# Reading swaps in a minibinder against GMP synthase

The target is glutamine-hydrolyzing GMP synthase from Nitrososphaeria, possibly just one domain of it. The site spans helices, strands and loops, mixing hydrophobic side chains with polar and charged ones.

Target sequence: MKTLLINNFSPFIGNIVELLNELENSFECYDCNQIHALDTHLDLLQRFDNVILSGRQQNSSLINKINSRIVKGCLVLDKPLLGICYGGQILGLTLGCTLRKIQKIKDTIDIDLIEPTPILDGYKSVKMYESHNFCISTLSDDFRLLGTSSHCDNELFCLNKKPLFGTQFHPEKSGKPGRDLMENFLNIH

Starting binder, 65 residues: MKVTKLDRKKFEQIEELFENKKFEVGINVPDAPEDKAEEYLEKQEKIKKEFWKERRKKLFEILNQ

Predicted starting complex, target first:
Amino acid sequence: MKTLLINNFSPFIGNIVELLNELENSFECYDCNQIHALDTHLDLLQRFDNVILSGRQQNSSLINKINSRIVKGCLVLDKPLLGICYGGQILGLTLGCTLRKIQKIKDTIDIDLIEPTPILDGYKSVKMYESHNFCISTLSDDFRLLGTSSHCDNELFCLNKKPLFGTQFHPEKSGKPGRDLMENFLNIH
Amino acid sequence: MKVTKLDRKKFEQIEELFENKKFEVGINVPDAPEDKAEEYLEKQEKIKKEFWKERRKKLFEILNQ
């Protein structure tokens, strides 16, 4: 399995890299500003078995366009995609979800899981690390809600019929349940 | 596996479908201080929902061709 890791200038990109190395998963990491024209875009995606979109520190219209285009490419090519924090938000925004501002969270919180929970099967509740001040407010009907919290309704979600997952939390900073989520995602073919 | 001609056609059709005569609909996260970001999101919510309603069915038709 070979992963395309898109770095949106996440402060936690090093944690994602460490987790992929611990799981012995081959990957290439691209800064999002290295992504080019549409034809190159699909050819790049096709070289990999799955895609991870990182979180980010700063908003950018260019970053939004690049990541939304990657989501569209993954839809066309049936590539599994995991969007982490911002990456989950841009997945949702591309596909009909809305976003709202919340009081900033920077802490480990309890996530209540909604069965069946692909990529976290066997858990009822997990503790996951979060650092964000926006969350998905309305999840479109094309997504299935997989996890929720007292702070944000839409913590873990996936597209119906396609393995595109969004997390508001950071699995790369969440210990064993975060590692289990990542491992299960990486094993999707 | 190589990107097929059908894959490229689907992607081009999807990009065309998401093209908007009004900029910043559907995918923008606010580029502003917190209070301005909230105001921006509220103003955009109706436009975003209408944009998706108009395009959702066609998107999945393109993907399933």

Every structure and outcome here is a computed prediction, with no binding experiment behind it. Each mutant is built on, and compared with, the current lead, initially the starting binder. Target residues are marked "target"; all others are the binder's.

## Mutant 1

Problem: I27 in helix 2 touches target S68, and E45 in helix 3 touches target T98. How would you characterise the predicted effect of I27→Y and E45→K?

Solution: Neutral: predicted binding is essentially unaltered, so the lead stands. Y27 meets target N64, L93 and L99, with a backbone hydrogen bond to target N64. K45 still touches target T98, suggesting that this contact tolerates either charge.

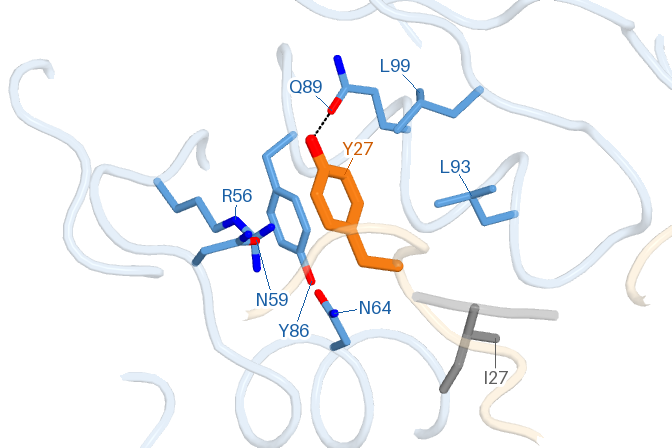
I27→Y near target N64, L93 and L99, with the old side chain gray and overlaid on the new pose, the new one orange and the target blue. Each close-up shows one of several predicted models, with close polar atoms joined by dashes; only those that persist from model to model count as bonds in the text.

## Mutant 2

Problem: I27 touches target S68, and loop residue E34 touches target K101. Do I27→F and E34→Q make a better or worse predicted binder?

Solution: Neither; it stays comparable. F27 rests on target L93 and T94, while Q34 keeps target K101. A negative charge at 34 appears dispensable.

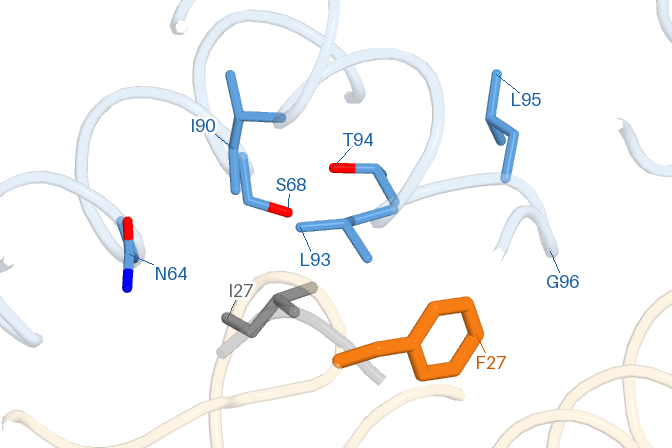
I27→F near target S68, L93 and T94.

## Mutant 3

Problem: D7 in helix 1 lies against target V76 and L77, and F60 in helix 3 against target D142. In what direction, if any, would D7→G and F60→L move predicted binding?

Solution: Downward. G7 only grazes the target, and L60 has no lasting contact. Lost surface coverage at either position could explain it; glycine may also loosen the helix.

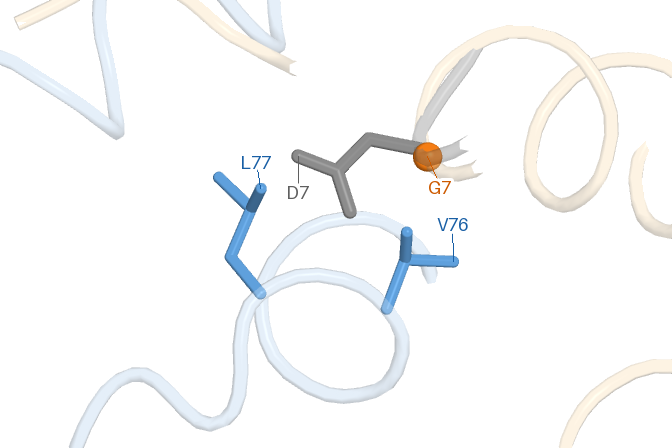
D7→G beside target V76 and L77.

## Mutant 4

Problem: E15 in helix 1 forms salt bridges with target R69 and K72; E38 in helix 3 has no regular partner. Is E15→G with E38→A a predicted gain, loss or neutral?

Solution: Neutral. G15 loses the bridges, and A38 reaches target K101. Perhaps the bridges add little, as is common where water competes, or the new contact compensates.

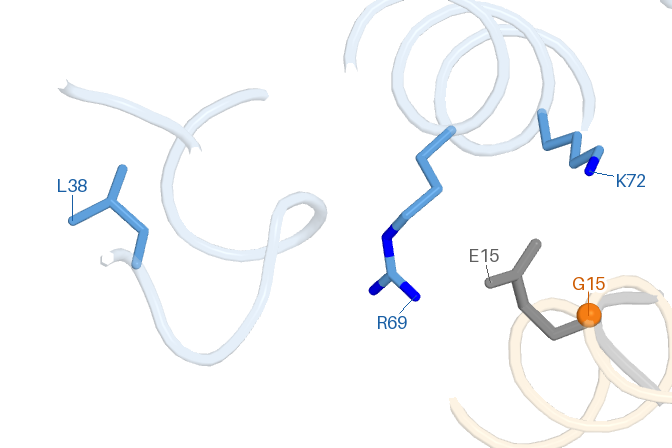
E15→G beside target R69 and K72.

## Mutant 5

Problem: I27 contacts target S68, and E34 contacts target K101. What effect do you expect from I27→T and E34→D?

Solution: Neutral: modelled binding hardly changes. T27 hydrogen-bonds to target R56 and touches target L93 and L99. D34 forms a salt bridge with target K101. Extra polar pairings evidently need not bring an advantage.

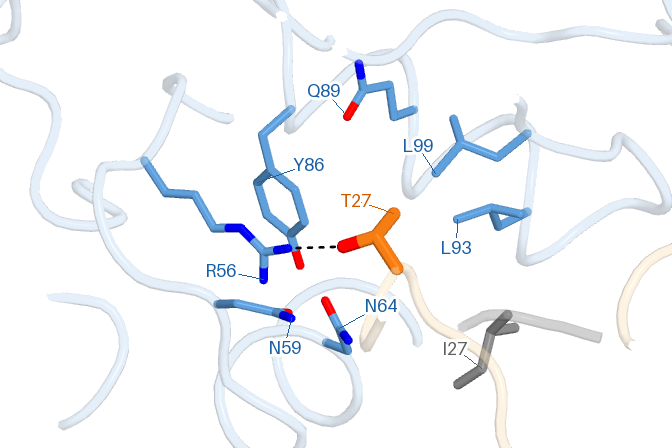
I27→T among target R56, L93 and L99.

## Mutant 6

Problem: F18 in helix 1 rests on target K72 and T94, and E34 on target K101. Would F18→N with E34→N give a better or worse binder?

Solution: A worse binder, by prediction. N18 merely brushes target K72, whereas N34 retains target K101. Since other swaps at 34 are tolerated, losing the aromatic ring is the likelier cause.

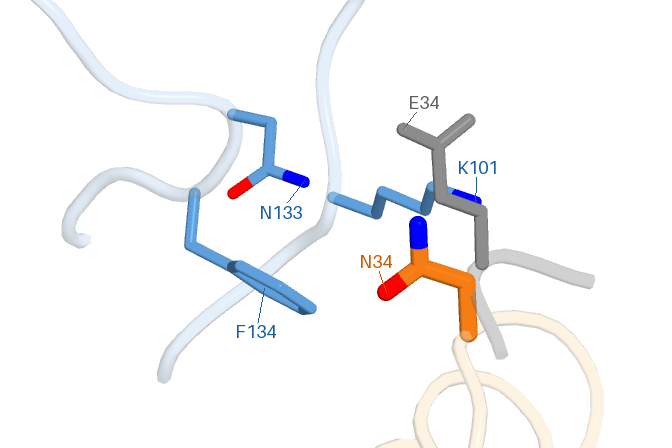
E34→N near target K101 and F134.

## Mutant 7

Problem: I27 touches target S68, while neighbouring N28 skims target N64 and L93. Which way, if any, would I27→H and N28→Y move predicted binding?

Solution: No direction; it stays put. H27 hydrogen-bonds to target S68 and meets target L93 and T94. Y28 lies against target N64 and K65. These added contacts do not explain the flat result.

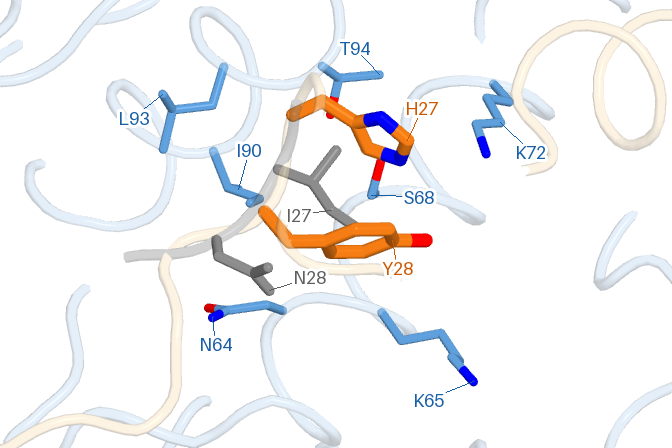
I27→H and N28→Y near target N64, K65, S68 and L93.

## Mutant 8

Problem: E34 touches target K101, and W52 in helix 3 covers target L95 and G96. Which label fits E34→D with W52→R: gain, loss or neutral?

Solution: A predicted loss. D34 disengages, and R52 keeps only target G96. Mutant 5 tolerates D34, which points toward the tryptophan, whose broad ring probably covers this loop better than flexible arginine.

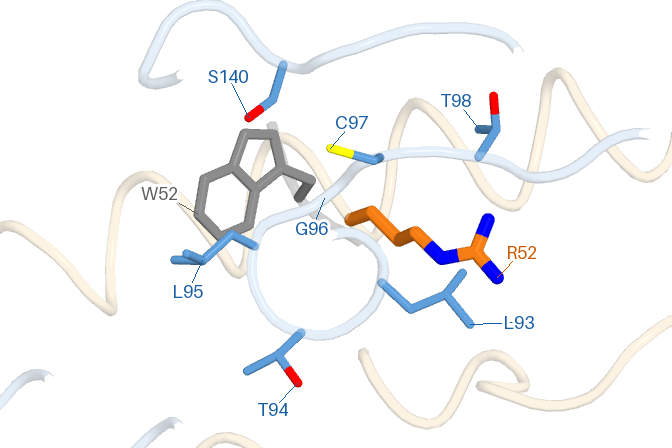
W52→R beside target L95 and G96.

## Mutant 9

Problem: Loop residue K22 has no consistent target contact; W52 covers target L95 and G96. How would you characterise K22→A with W52→R?

Solution: Strongly unfavourable: predicted binding suffers greatly. A22 remains unengaged, and R52 forms a salt bridge with target D141. The pose shifts, pulling F18 off target K72 and T94. The bridge seemingly cannot replace the ring's packing.

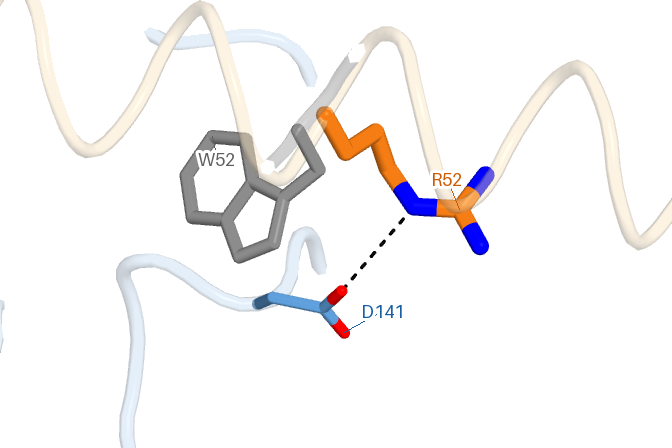
W52→R with target D141.

## Mutant 10

Problem: I27 touches target S68, and K48 in helix 3 grazes target L93. Do I27→P and K48→R make a better or worse binder?

Solution: A better binder, by prediction, and this mutant becomes the current lead. P27 nestles against target Y86, L93 and L99, R48 packs against target L93, and E24 gains a hydrogen bond to target S61. Proline's compact, rigid ring may suit this hydrophobic patch, though neither swap is tested alone.

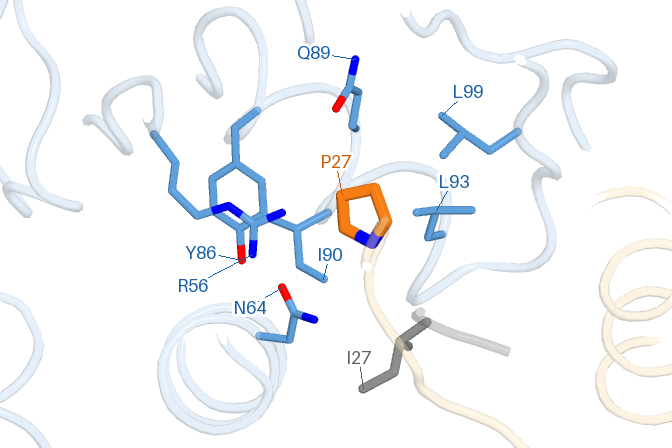
I27→P among target Y86, L93 and L99.

## Mutant 11

Problem: D7 touches target V76 and L77; L63, late in helix 3, touches target L75 and V76. In what direction would D7→E and L63→P move predicted binding?

Solution: Sharply downward. E7 preserves its contacts, but P63 leaves the target. Proline is the likelier cause, removing leucine's hydrophobic reach and possibly disrupting the helix.

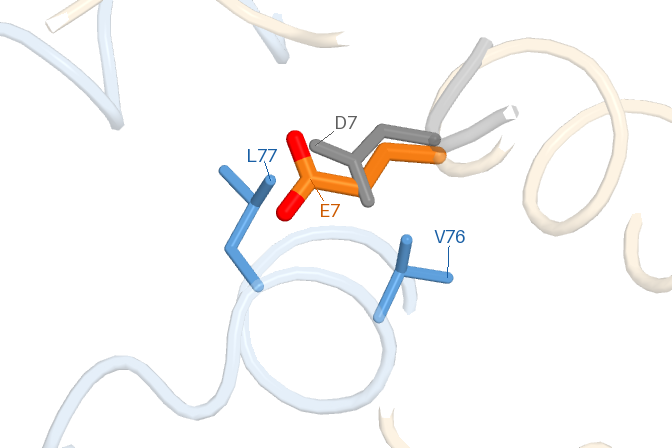
D7→E beside target V76 and L77.

## Mutant 12

Problem: K10 in helix 1 leans on target V76, and L63 on target L75 and V76. Is K10→Q with L63→F a gain, loss or neutral?

Solution: A modelled loss. Q10 disengages, and F63 keeps only target V76. Leucine's shape may matter beyond its hydrophobicity, although the swap at 10 could contribute.

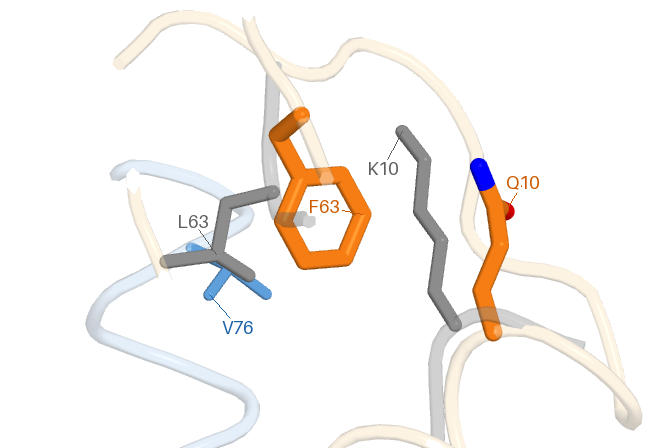
L63→F and K10→Q around target V76.

## Mutant 13

Problem: F11 in helix 1 sits among target L42, R69, K72, G73 and V76. V29 in helix 2 touches target F134 and hydrogen-bonds through its backbone to target N59. What effect would F11→V and V29→F have?

Solution: Unfavourable: predicted binding suffers. V11 retains only target L42 and V76, while F29 keeps its contacts and adds target L99. Valine probably underfills the pocket, though lost hydrogen bonds from E24 and N28 may also matter.

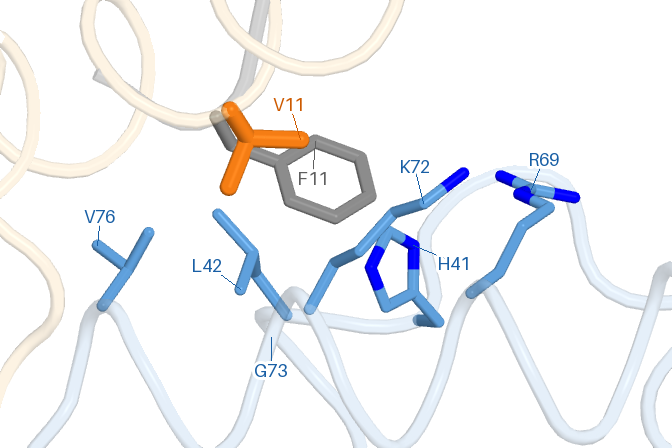
F11→V among target L42, R69, K72, G73 and V76.

## Mutant 14

Problem: In the current lead, W52 covers target L95, G96, S140 and D142, and E34 touches target K101. Do E34→D and W52→R make this binder better or worse?

Solution: A much worse binder, by prediction. D34 disengages, R52 only skims target G96 and T98, and the pose shifts. Every mutant carrying R52 declines, suggesting that tryptophan anchors helix 3.

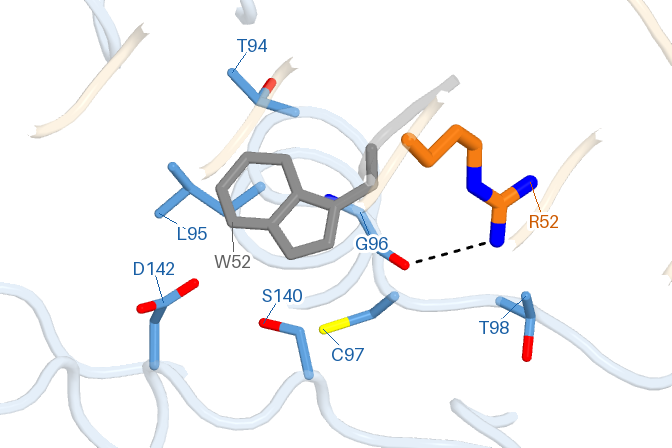
W52→R near target L95, G96, S140 and D142.

## Mutant 15

Problem: In helix 3, L59 brushes target L95 and F60 rests on target D142. Which way would L59→N and F60→Y move predicted binding?

Solution: Steeply downward. N59 grazes target L75, and Y60 loses target D142, as L60 does in mutant 3. Added polarity may unsettle this hydrophobic stretch, but the swaps cannot be separated.

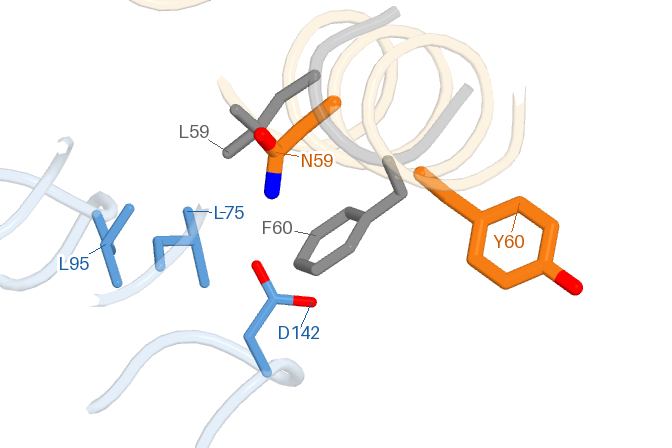
F60→Y and L59→N near target L75, L95 and D142.

## Mutant 16

Problem: F18 touches target K72, and loop residue V25 touches target N64 and S68. Is F18→E with V25→H a gain, loss or neutral?

Solution: A computed loss. E18 forms a salt bridge with target K72, while H25 disengages. Together with mutant 6, this suggests that 18 prefers a nonpolar ring, though losing valine may contribute.

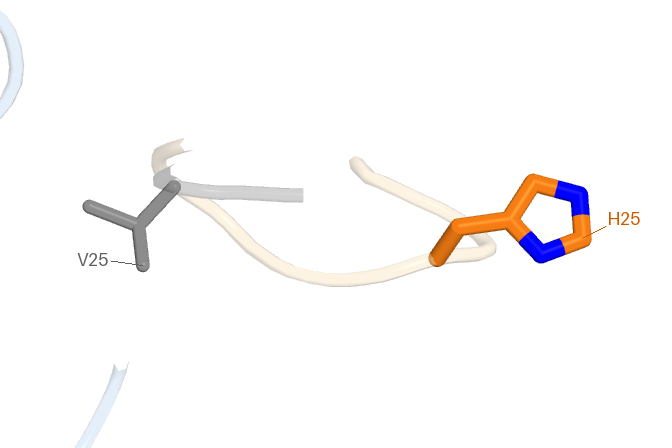
V25→H, with no target residue close enough to draw.

## Mutant 17

Problem: P27 contacts target Y86, L93 and L99; N28 hydrogen-bonds to target R56, S60, S61 and N64. How would you characterise P27→F with N28→D?

Solution: Unfavourable: predicted binding declines. F27 keeps only target L93. D28 retains much of its network and forms a salt bridge with target R56, but E24 loses its hydrogen bonds to target S61 and N64. Proline may seat this segment better than phenylalanine.

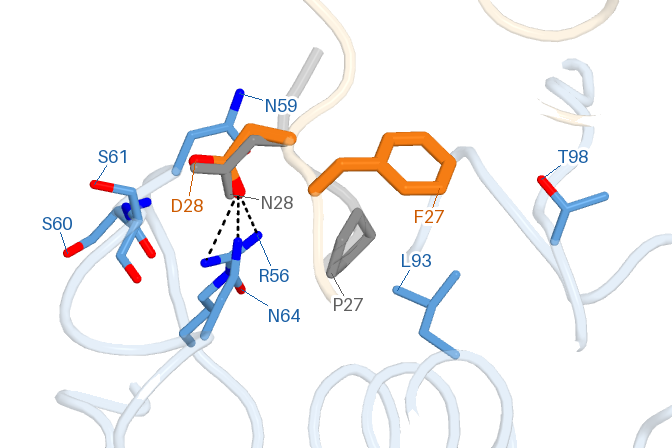
N28→D and P27→F near target R56, S61, N64 and L93.

## Mutant 18

Problem: In the current lead, neither P30 in helix 2 nor A37 in helix 3 holds a target contact. Do P30→L and A37→L make a better or worse binder?

Solution: A better binder, by prediction, and it takes the lead. The pose shifts: L30 meets target N64 and L93, with a backbone hydrogen bond to target N59, and L37 reaches target F134. P27 now touches target I90 and T94. Added hydrophobic coverage plausibly helps, with credit belonging to the pair.

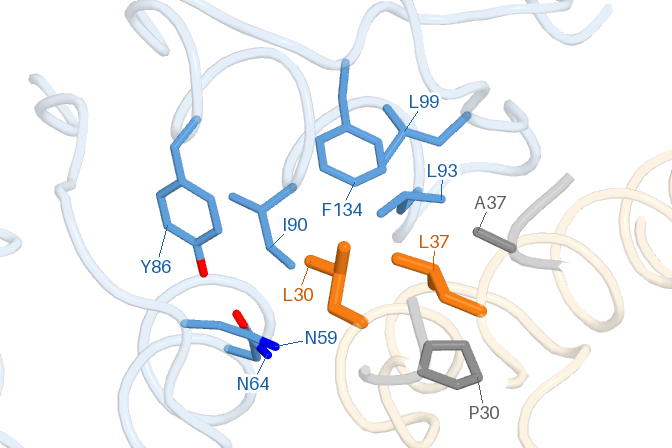
P30→L and A37→L near target N59, N64, L93 and F134.

## What this target wants

The best design is mutant 18, carrying I27→P, K48→R, P30→L and A37→L. It is predicted to bind far better than the start, with a confidently modelled interface.

Final sequence: MKVTKLDRKKFEQIEELFENKKFEVGPNVLDAPEDKLEEYLEKQEKIRKEFWKERRKKLFEILNQ

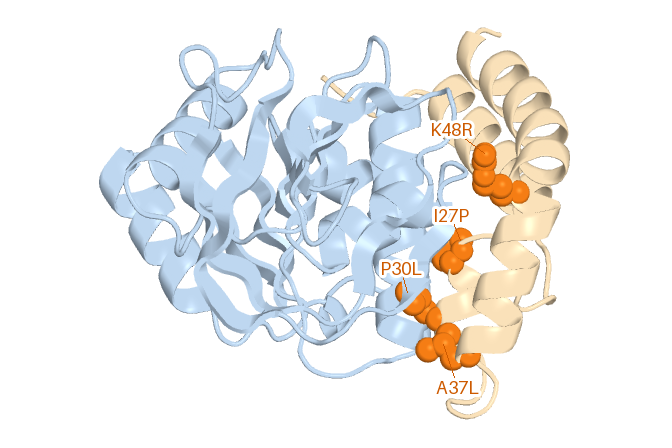
The final complex, with the target pale blue, the binder pale orange and changed side chains as orange spheres.

The predictions favor aromatic anchors: F11 in the pocket between target L42 and V76, F18 against target K72 and T94, W52 over target L95 and G96, and F60 beside target D142. They also favor compact hydrophobic groups, with P27 and L30 around target L93, L37 on target F134, and L63 on target L75 and V76. R48 accompanies these, finishing against target T98 and T138. Because swaps come in pairs, each preference remains an inference.

Positions 15, 34 and 45 appear more forgiving. The predictions argue against shrinking the anchors, placing proline at 63, making 59 and 60 more polar, or trading an aromatic ring for a salt bridge.